# Side-chain replacements in an antibody Fv against TusB

The target was the sulfur relay protein TusB from Endozoicomonas: MATLHTVNKTGQPLELCLRALNAGDNVLLLEEGVYALYEASDVLSDLLKHVAVYVLEADVLARGMTNRDNLDIGMVDYQGFVELTEANDKVVSWF

The starting antibody Fv was: VH: QVQLVQSGAEVKKPGASVKVSCKAFGYSFTGRFMHWVRQAPGQGLEWVGWINPKSGKTNYAQKFQGRVTMTRDTSISTAYMELSRLRSDDTAVYYCARRGGTADSFLIWGQGTMVTVSS VL: DIQMTQSPSSVSASVGDRVTIACRASESIYSYLNWYQQRPGKAPQLLIYAASNLQSGVPSRFSGSGSGTDFTLTINSLQPEDFATYYCQQYDDLPWTFGGGTKLEIK

Backbone model:
Amino acid sequence: MATLHTVNKTGQPLELCLRALNAGDNVLLLEEGVYALYEASDVLSDLLKHVAVYVLEADVLARGMTNRDNLDIGMVDYQGFVELTEANDKVVSWF
Amino acid sequence: QVQLVQSGAEVKKPGASVKVSCKAFGYSFTGRFMHWVRQAPGQGLEWVGWINPKSGKTNYAQKFQGRVTMTRDTSISTAYMELSRLRSDDTAVYYCARRGGTADSFLIWGQGTMVTVSS
Amino acid sequence: DIQMTQSPSSVSASVGDRVTIACRASESIYSYLNWYQQRPGKAPQLLIYAASNLQSGVPSRFSGSGSGTDFTLTINSLQPEDFATYYCQQYDDLPWTFGGGTKLEIK
């Protein structure tokens, strides 16, 4: 069973998400959660060793951000978000 | 379906270079890194490096530093690995591979490209 | 680099047998281990990810267990199509490193 975790903010929501992850789960950073690309780059780098992590491209672009640290992170549009939701058995949101 | 299709087998002389291509289908090519792994005949698998197709940034295993160059052409969703100054011990099947991150497998492999370096 | 030691290097077994293949890491990789099956002339195919999770479409006779440094792949009720070479791979850190392989020959 795979869970899609959506993370809307850095800090505590991200930290709580990390503690709840199971093997095979997916993480999607969206809204203010995309700031993790800059603010939590080291955390994301470690997470990416084991977990598929995505960012919603629209939220990254809206904030003038890039994949500055060249993380192997999945950049998805809204279609990709739908596909992630369909590929997982359930969705849990962290805000 | 996500699929990686590689160029055909190559026979090279020592000292030459080889460039292997890997065309991606079924996903956003720039949305994931492309990895390269090789397997010498009768031996195990060895990681060569990765390329971020969005930025062109690369990371190579220490063993290949100075001899490998990874590039890509985003307009045709194709990654390339070039290995120079070939030696007989570079004879191997070279695979491109992508990490799974959706309902697909954790690693999605190309079919492999045999590179033979004749002594 | 994290070294992966795989044993045995080859196994000969009969259809219906239970086969166990071991993989040991030089340091803890927690549960970040994949098992692959490779048929001659083909790319490796994922069987098991994160030590124990069966990949979609893989028969339930395959199972994985272990954590830390010691891992096993078990094939229950061996079938003729299971003859192949099996590899473990750690993905805890780069460079990815692989076991030396176990060639399974069916008698």

The site on TusB included a helix end bearing Leu48, Lys49 and His50, the stretch from Asn70 to Gly74, and a loop at Ala23 and Gly24. The heavy chain lay mainly along Asn70 to Gly74, while the light chain met Lys49, His50 and the Ala23 loop.

All structures and outcomes came from computing and comparing predicted complexes, and none was measured. Residues are numbered sequentially along each chain. Each mutant was compared with the reference, the best design up to that point.

## Light-chain Y32D

Light-chain Tyr32, in CDR-L1, rested against target His50. With aspartate there, predicted affinity was essentially unchanged, and the starting design remained the reference. The shorter side chain only grazed target Lys49 and His50, but the Fv shifted, and new heavy-chain contacts with target Asn70 and Asp72 may have compensated.

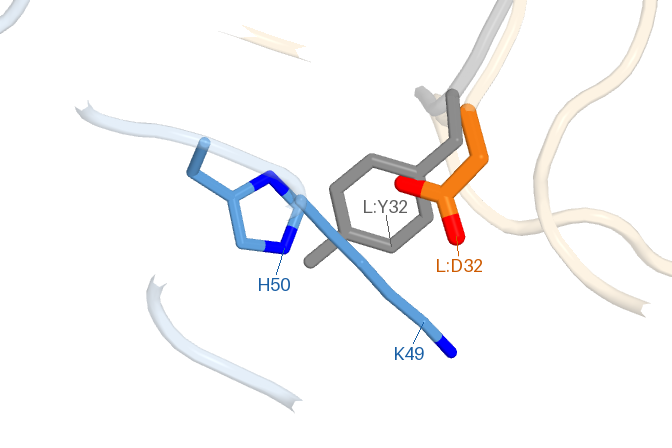
Light-chain Y32D near target Lys49 and His50, with the old binder overlaid on the new pose (old side chain gray, new orange, target residues blue). The close-ups each come from a single predicted structure, whose polar contacts are dashed; a bond that most other predictions lack is treated as absent in the text.

## Heavy-chain F33S/light-chain Y32V

Heavy-chain Phe33, in CDR-H1, covered target Asn70, Leu71 and Asp72, while light-chain Tyr32 touched target His50. Their replacement by serine and valine, respectively, scored far below the reference. No reliable pose emerged. Removing two aromatic rings probably cost too much packing, although their separate effects were unresolved.

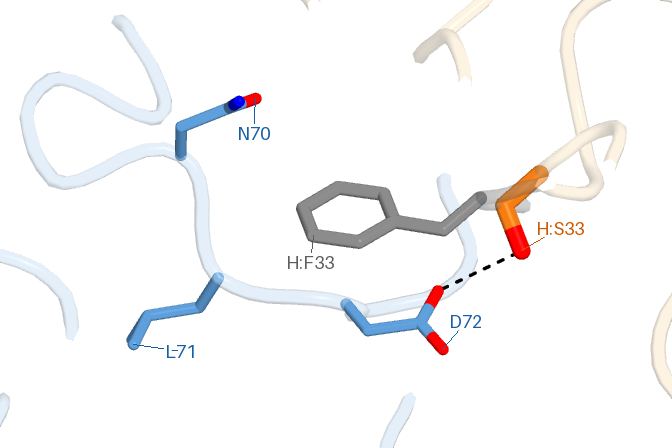
Heavy-chain F33S beside target Asn70, Leu71 and Asp72.

## Heavy-chain K54E

Heavy-chain Lys54, in CDR-H2, had no consistent partner on TusB. The glutamate mutant scored about level with the reference and was not retained. Although the pose shifted, glutamate found no partner either, suggesting that charge mattered little here.

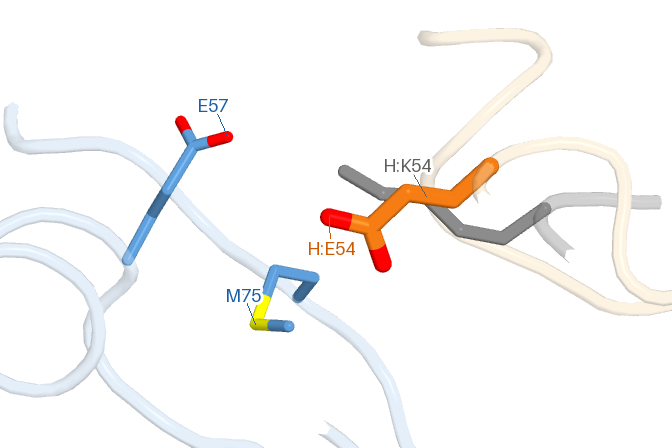
Heavy-chain K54E with target Glu57 and Met75.

## Light-chain Y32L

Leucine replaced the light-chain Tyr32 ring that lay against target His50. Predicted affinity hardly moved, and tyrosine stayed. In a shifted pose, leucine leaned on target Lys49, while light-chain Asp93 lost its salt bridge to that lysine. Gains and losses apparently balanced.

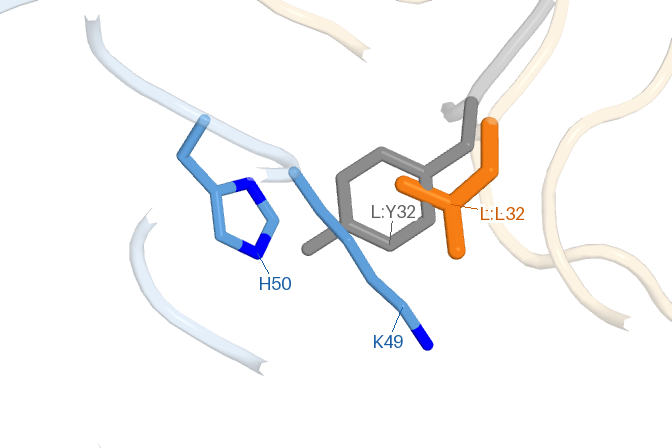
Light-chain Y32L near target Lys49 and His50, with the old binder overlaid on the new pose.

## Heavy-chain A103P

Heavy-chain Ala103, in CDR-H3, only brushed target Ala87. The proline mutant scored above the reference and took its place. Proline made no persistent contact, but heavy-chain Arg99 now packed against target Asp72, and light-chain Tyr32 hydrogen-bonded to target His50. Because proline restricts backbone rotation, it may have steadied a favorable loop shape.

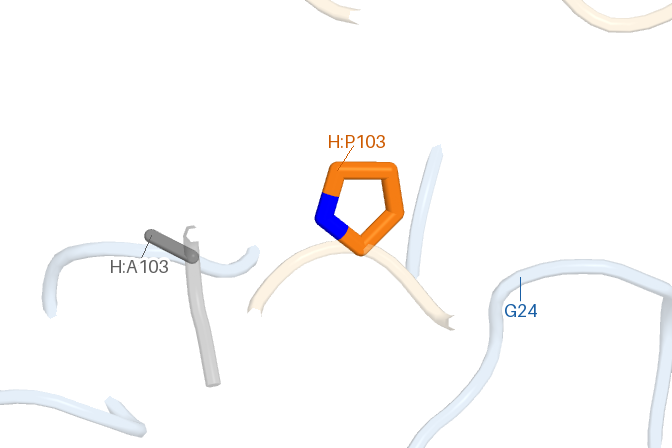
Heavy-chain A103P and target Gly24, with the old binder overlaid on the new pose.

## Heavy-chain D104T

Next to the retained proline, heavy-chain Asp104 had no stable contact with TusB. Threonine lowered predicted affinity. It nevertheless touched target His50, Val51 and Ala52 and hydrogen-bonded to the His50 backbone. These added contacts did not explain the decline; aspartate may have served the loop's own structure.

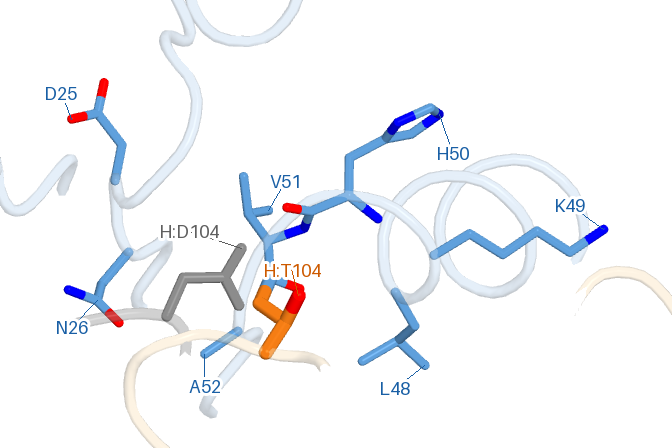
Heavy-chain D104T with target Asp25, Asn26 and Leu48 through Ala52.

## Light-chain Y32M

Light-chain Tyr32 now both packed against target His50 and hydrogen-bonded to it. With methionine, predicted affinity was far lower, and the Fv could not be placed with confidence. Methionine has neither ring nor hydroxyl, features that perhaps mattered more after heavy-chain A103P than in the starting design.

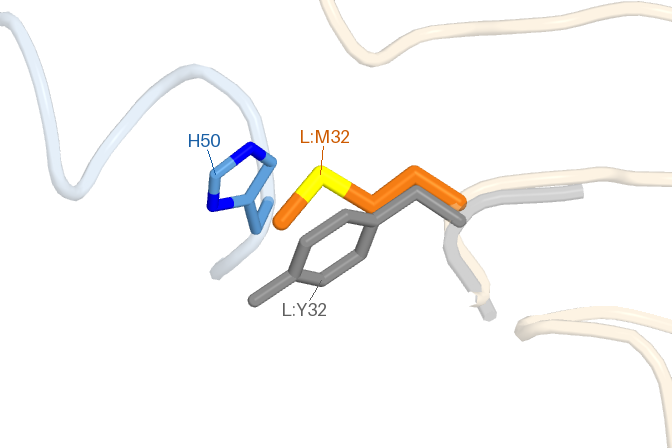
Light-chain Y32M and target His50, with the mutant overlaid on the earlier pose.

## Heavy-chain D104Q

Glutamine, longer and neutral, replaced heavy-chain Asp104, which lacked a regular target partner. This mutant scored below the reference. Glutamine just reached target Leu48, and heavy-chain Arg99 lost a salt bridge to target Asp72, hinting at an indirect effect through CDR-H3.

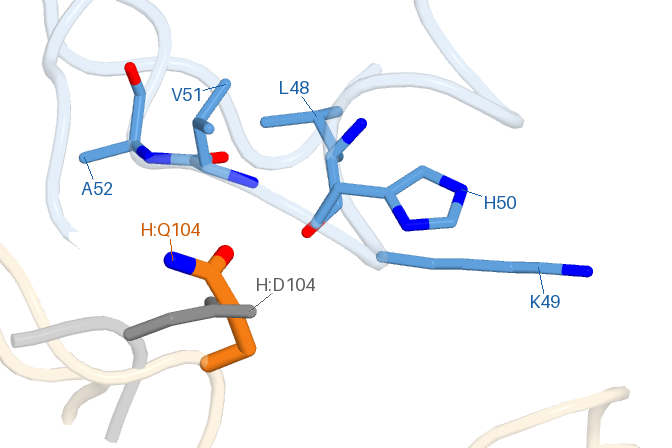
Heavy-chain D104Q near target Leu48 through Ala52, with the old binder overlaid on the new pose.

## Heavy-chain D104V

The same noncontacting heavy-chain aspartate was replaced by hydrophobic valine. Predicted affinity was lower. Valine made no lasting contact either, so the interface offered no direct explanation. All three replacements removed a negative charge, which may have helped organize the loop.

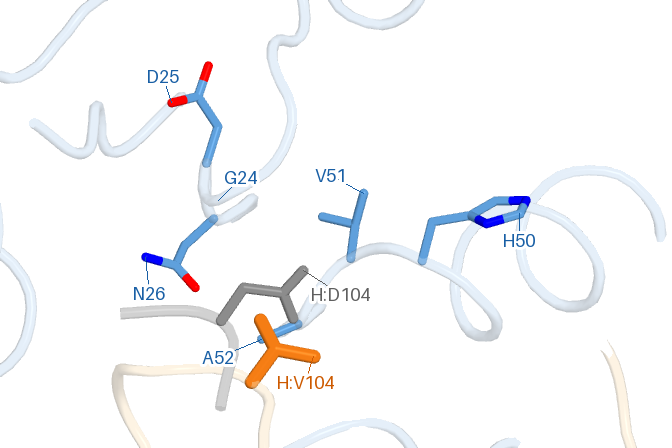
Heavy-chain D104V with target Gly24 through Asn26 and His50 through Ala52.

## Heavy-chain F33M

Heavy-chain Phe33 still spanned target Asn70, Leu71 and Asp72. Methionine put the mutant below the reference. It touched only Asp72 of the three, and heavy-chain Arg99 lost its packing against that residue. A flexible, unbranched side chain may have supported this patch less well.

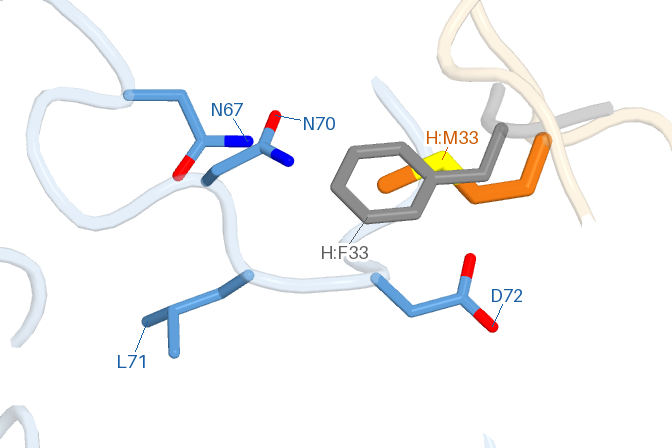
Heavy-chain F33M beside target Asn67, Asn70, Leu71 and Asp72.

## Light-chain Y49T/D93G

In the light chain, framework Tyr49 skimmed target Ala23 and Gly24, while Asp93 in CDR-L3 no longer held a steady contact. The double mutant scored far below the reference and gave no dependable pose. Glycine may have loosened CDR-L3, but neither replacement was tested alone.

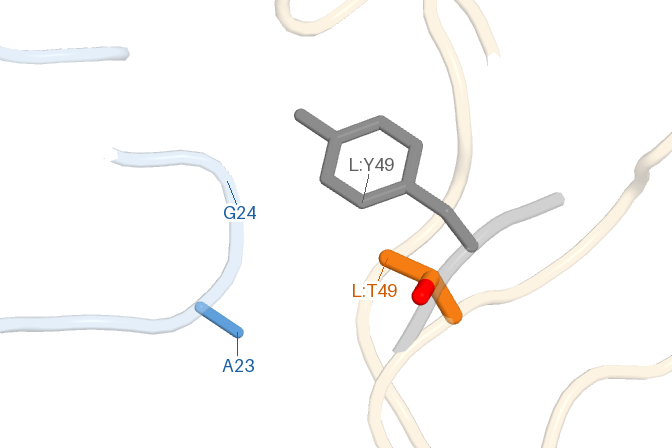
Light-chain Y49T near target Ala23 and Gly24.

## Heavy-chain R32H

Heavy-chain Arg32, in CDR-H1, lay against target Gly74. Predicted affinity was higher with histidine, which joined A103P in the reference. Histidine kept that contact and added target Tyr54, while heavy-chain Pro103 met target Ala87 and light-chain Tyr49 settled against target Ala23. A compact ring plausibly fitted these strand residues better than a long, charged chain.

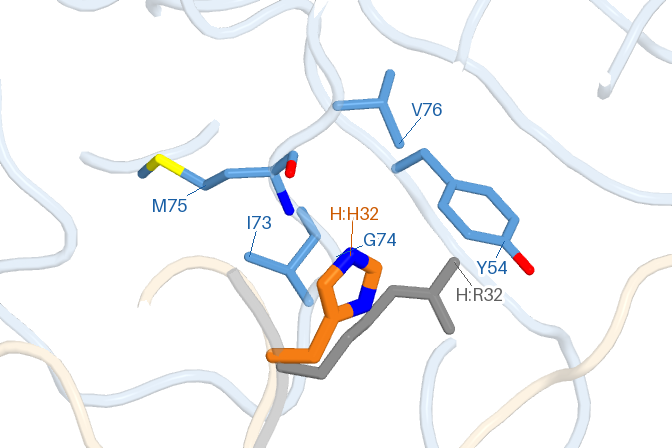
Heavy-chain R32H with target Tyr54 and Ile73 through Val76.

## Heavy-chain F33L/light-chain Y49T

Leucine replaced heavy-chain Phe33, which covered target Asn70 through Asp72, and threonine replaced light-chain Tyr49, which lay on target Ala23 and Gly24. The mutant scored far above the reference, and both replacements were carried forward.

Leucine touched only target Asp72, and threonine had no regular partner. Elsewhere, the backbone of heavy-chain Thr102 gained a hydrogen bond to target Asn26, and light-chain Tyr32 and Tyr91 packed against target Lys49. Heavy-chain His32, Lys57 and Pro103 lost their respective contacts with target Tyr54, Asn70 and Ala87. The smaller side chains may have let the Fv seat differently, though neither could be credited alone. Methionine had also touched only target Asp72, so that contact did not explain the gain.

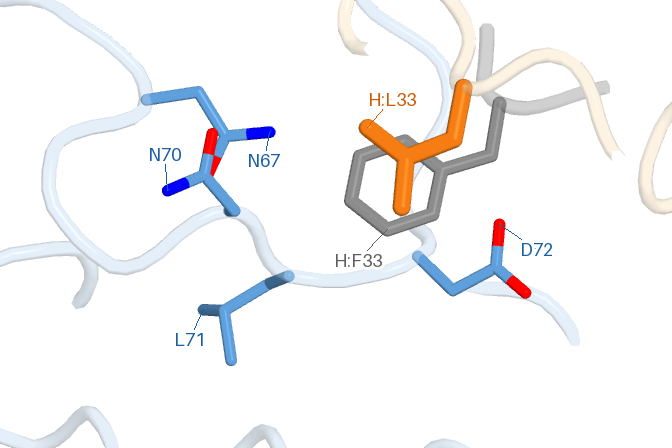
Heavy-chain F33L beside target Asn67, Asn70, Leu71 and Asp72.

## Light-chain Y32D

In this reference, light-chain Tyr32 lay against target Lys49 and His50 and hydrogen-bonded to the histidine. Aspartate gave lower predicted affinity, keeping only the Lys49 contact. The same replacement had been neutral in the starting design, probably because tyrosine had contributed less there.

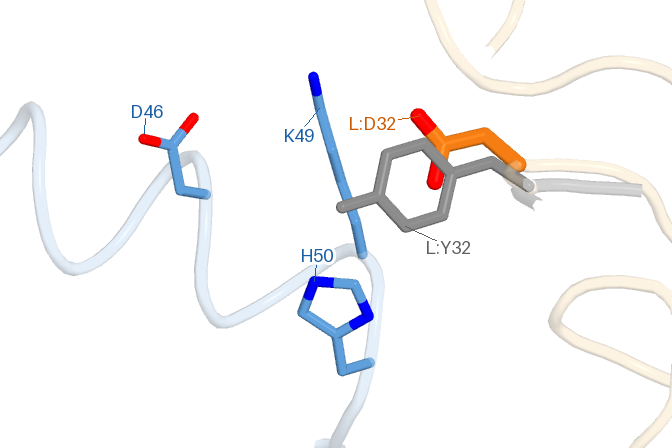
Light-chain Y32D with target Asp46, Lys49 and His50.

## Heavy-chain N52T/light-chain D92L

Heavy-chain Asn52, in CDR-H2, hydrogen-bonded to target Asn70. Light-chain Asp92, in CDR-L3, held target Lys49 through a salt bridge and a backbone hydrogen bond. With threonine and leucine in their places, the mutant scored far below the reference. Its pose was uncertain. Leucine cannot form a salt bridge and threonine has a shorter reach than asparagine, so either or both could have been responsible.

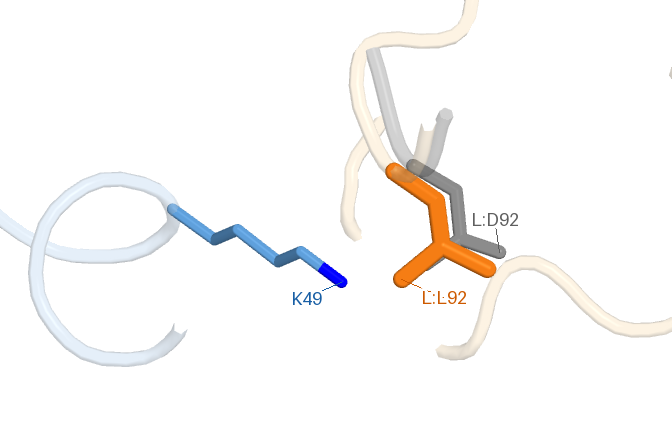
Light-chain D92L and target Lys49, with the mutant overlaid on the earlier pose.

## Heavy-chain R32H/F33L/A103P with light-chain Y49T

The best design carried these four replacements and had a confidently modelled interface, with predicted affinity far higher than at the start.

Its sequence was: VH: QVQLVQSGAEVKKPGASVKVSCKAFGYSFTGHLMHWVRQAPGQGLEWVGWINPKSGKTNYAQKFQGRVTMTRDTSISTAYMELSRLRSDDTAVYYCARRGGTPDSFLIWGQGTMVTVSS VL: DIQMTQSPSSVSASVGDRVTIACRASESIYSYLNWYQQRPGKAPQLLITAASNLQSGVPSRFSGSGSGTDFTLTINSLQPEDFATYYCQQYDDLPWTFGGGTKLEIK

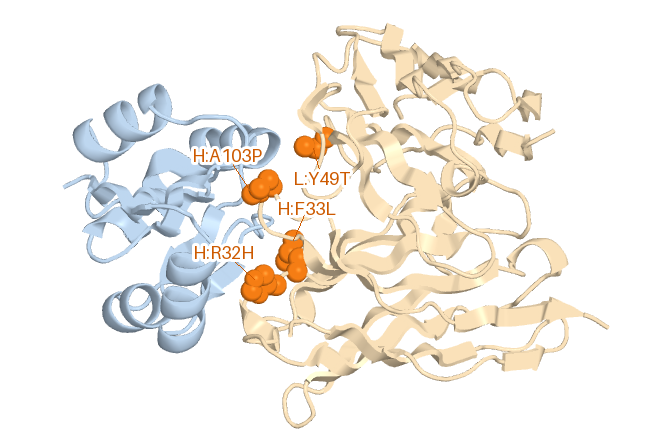
The whole final complex, with TusB pale blue, the Fv pale orange and the side chains that differ from the start as orange spheres.

The predictions favored a binder that held two main patches of TusB. Along target Asn70 to Met75, they favored a compact ring at heavy-chain 32, over target Gly74, and leucine at heavy-chain 33 when paired with threonine at light-chain 49. Heavy-chain Trp50 and Asn52 supplied packing and a hydrogen bond to target Asn70, while heavy-chain His35 and Arg99 engaged target Asp72.

At target Lys49 and His50, the preferred light chain offered tyrosines at 32 and 91 and an acidic side chain at 92. In CDR-H3, heavy-chain Thr102 reached target Gly24 to Asn26, and the predictions favored Pro103 and Asp104 beside it, probably for loop shape.

They disfavored neutral replacements of heavy-chain Asp104, methionine at heavy-chain 33, and loss of light-chain Tyr32 once it hydrogen-bonded to target His50. They also weighed against the paired changes that put serine at heavy-chain 33 or removed an aspartate from CDR-L3.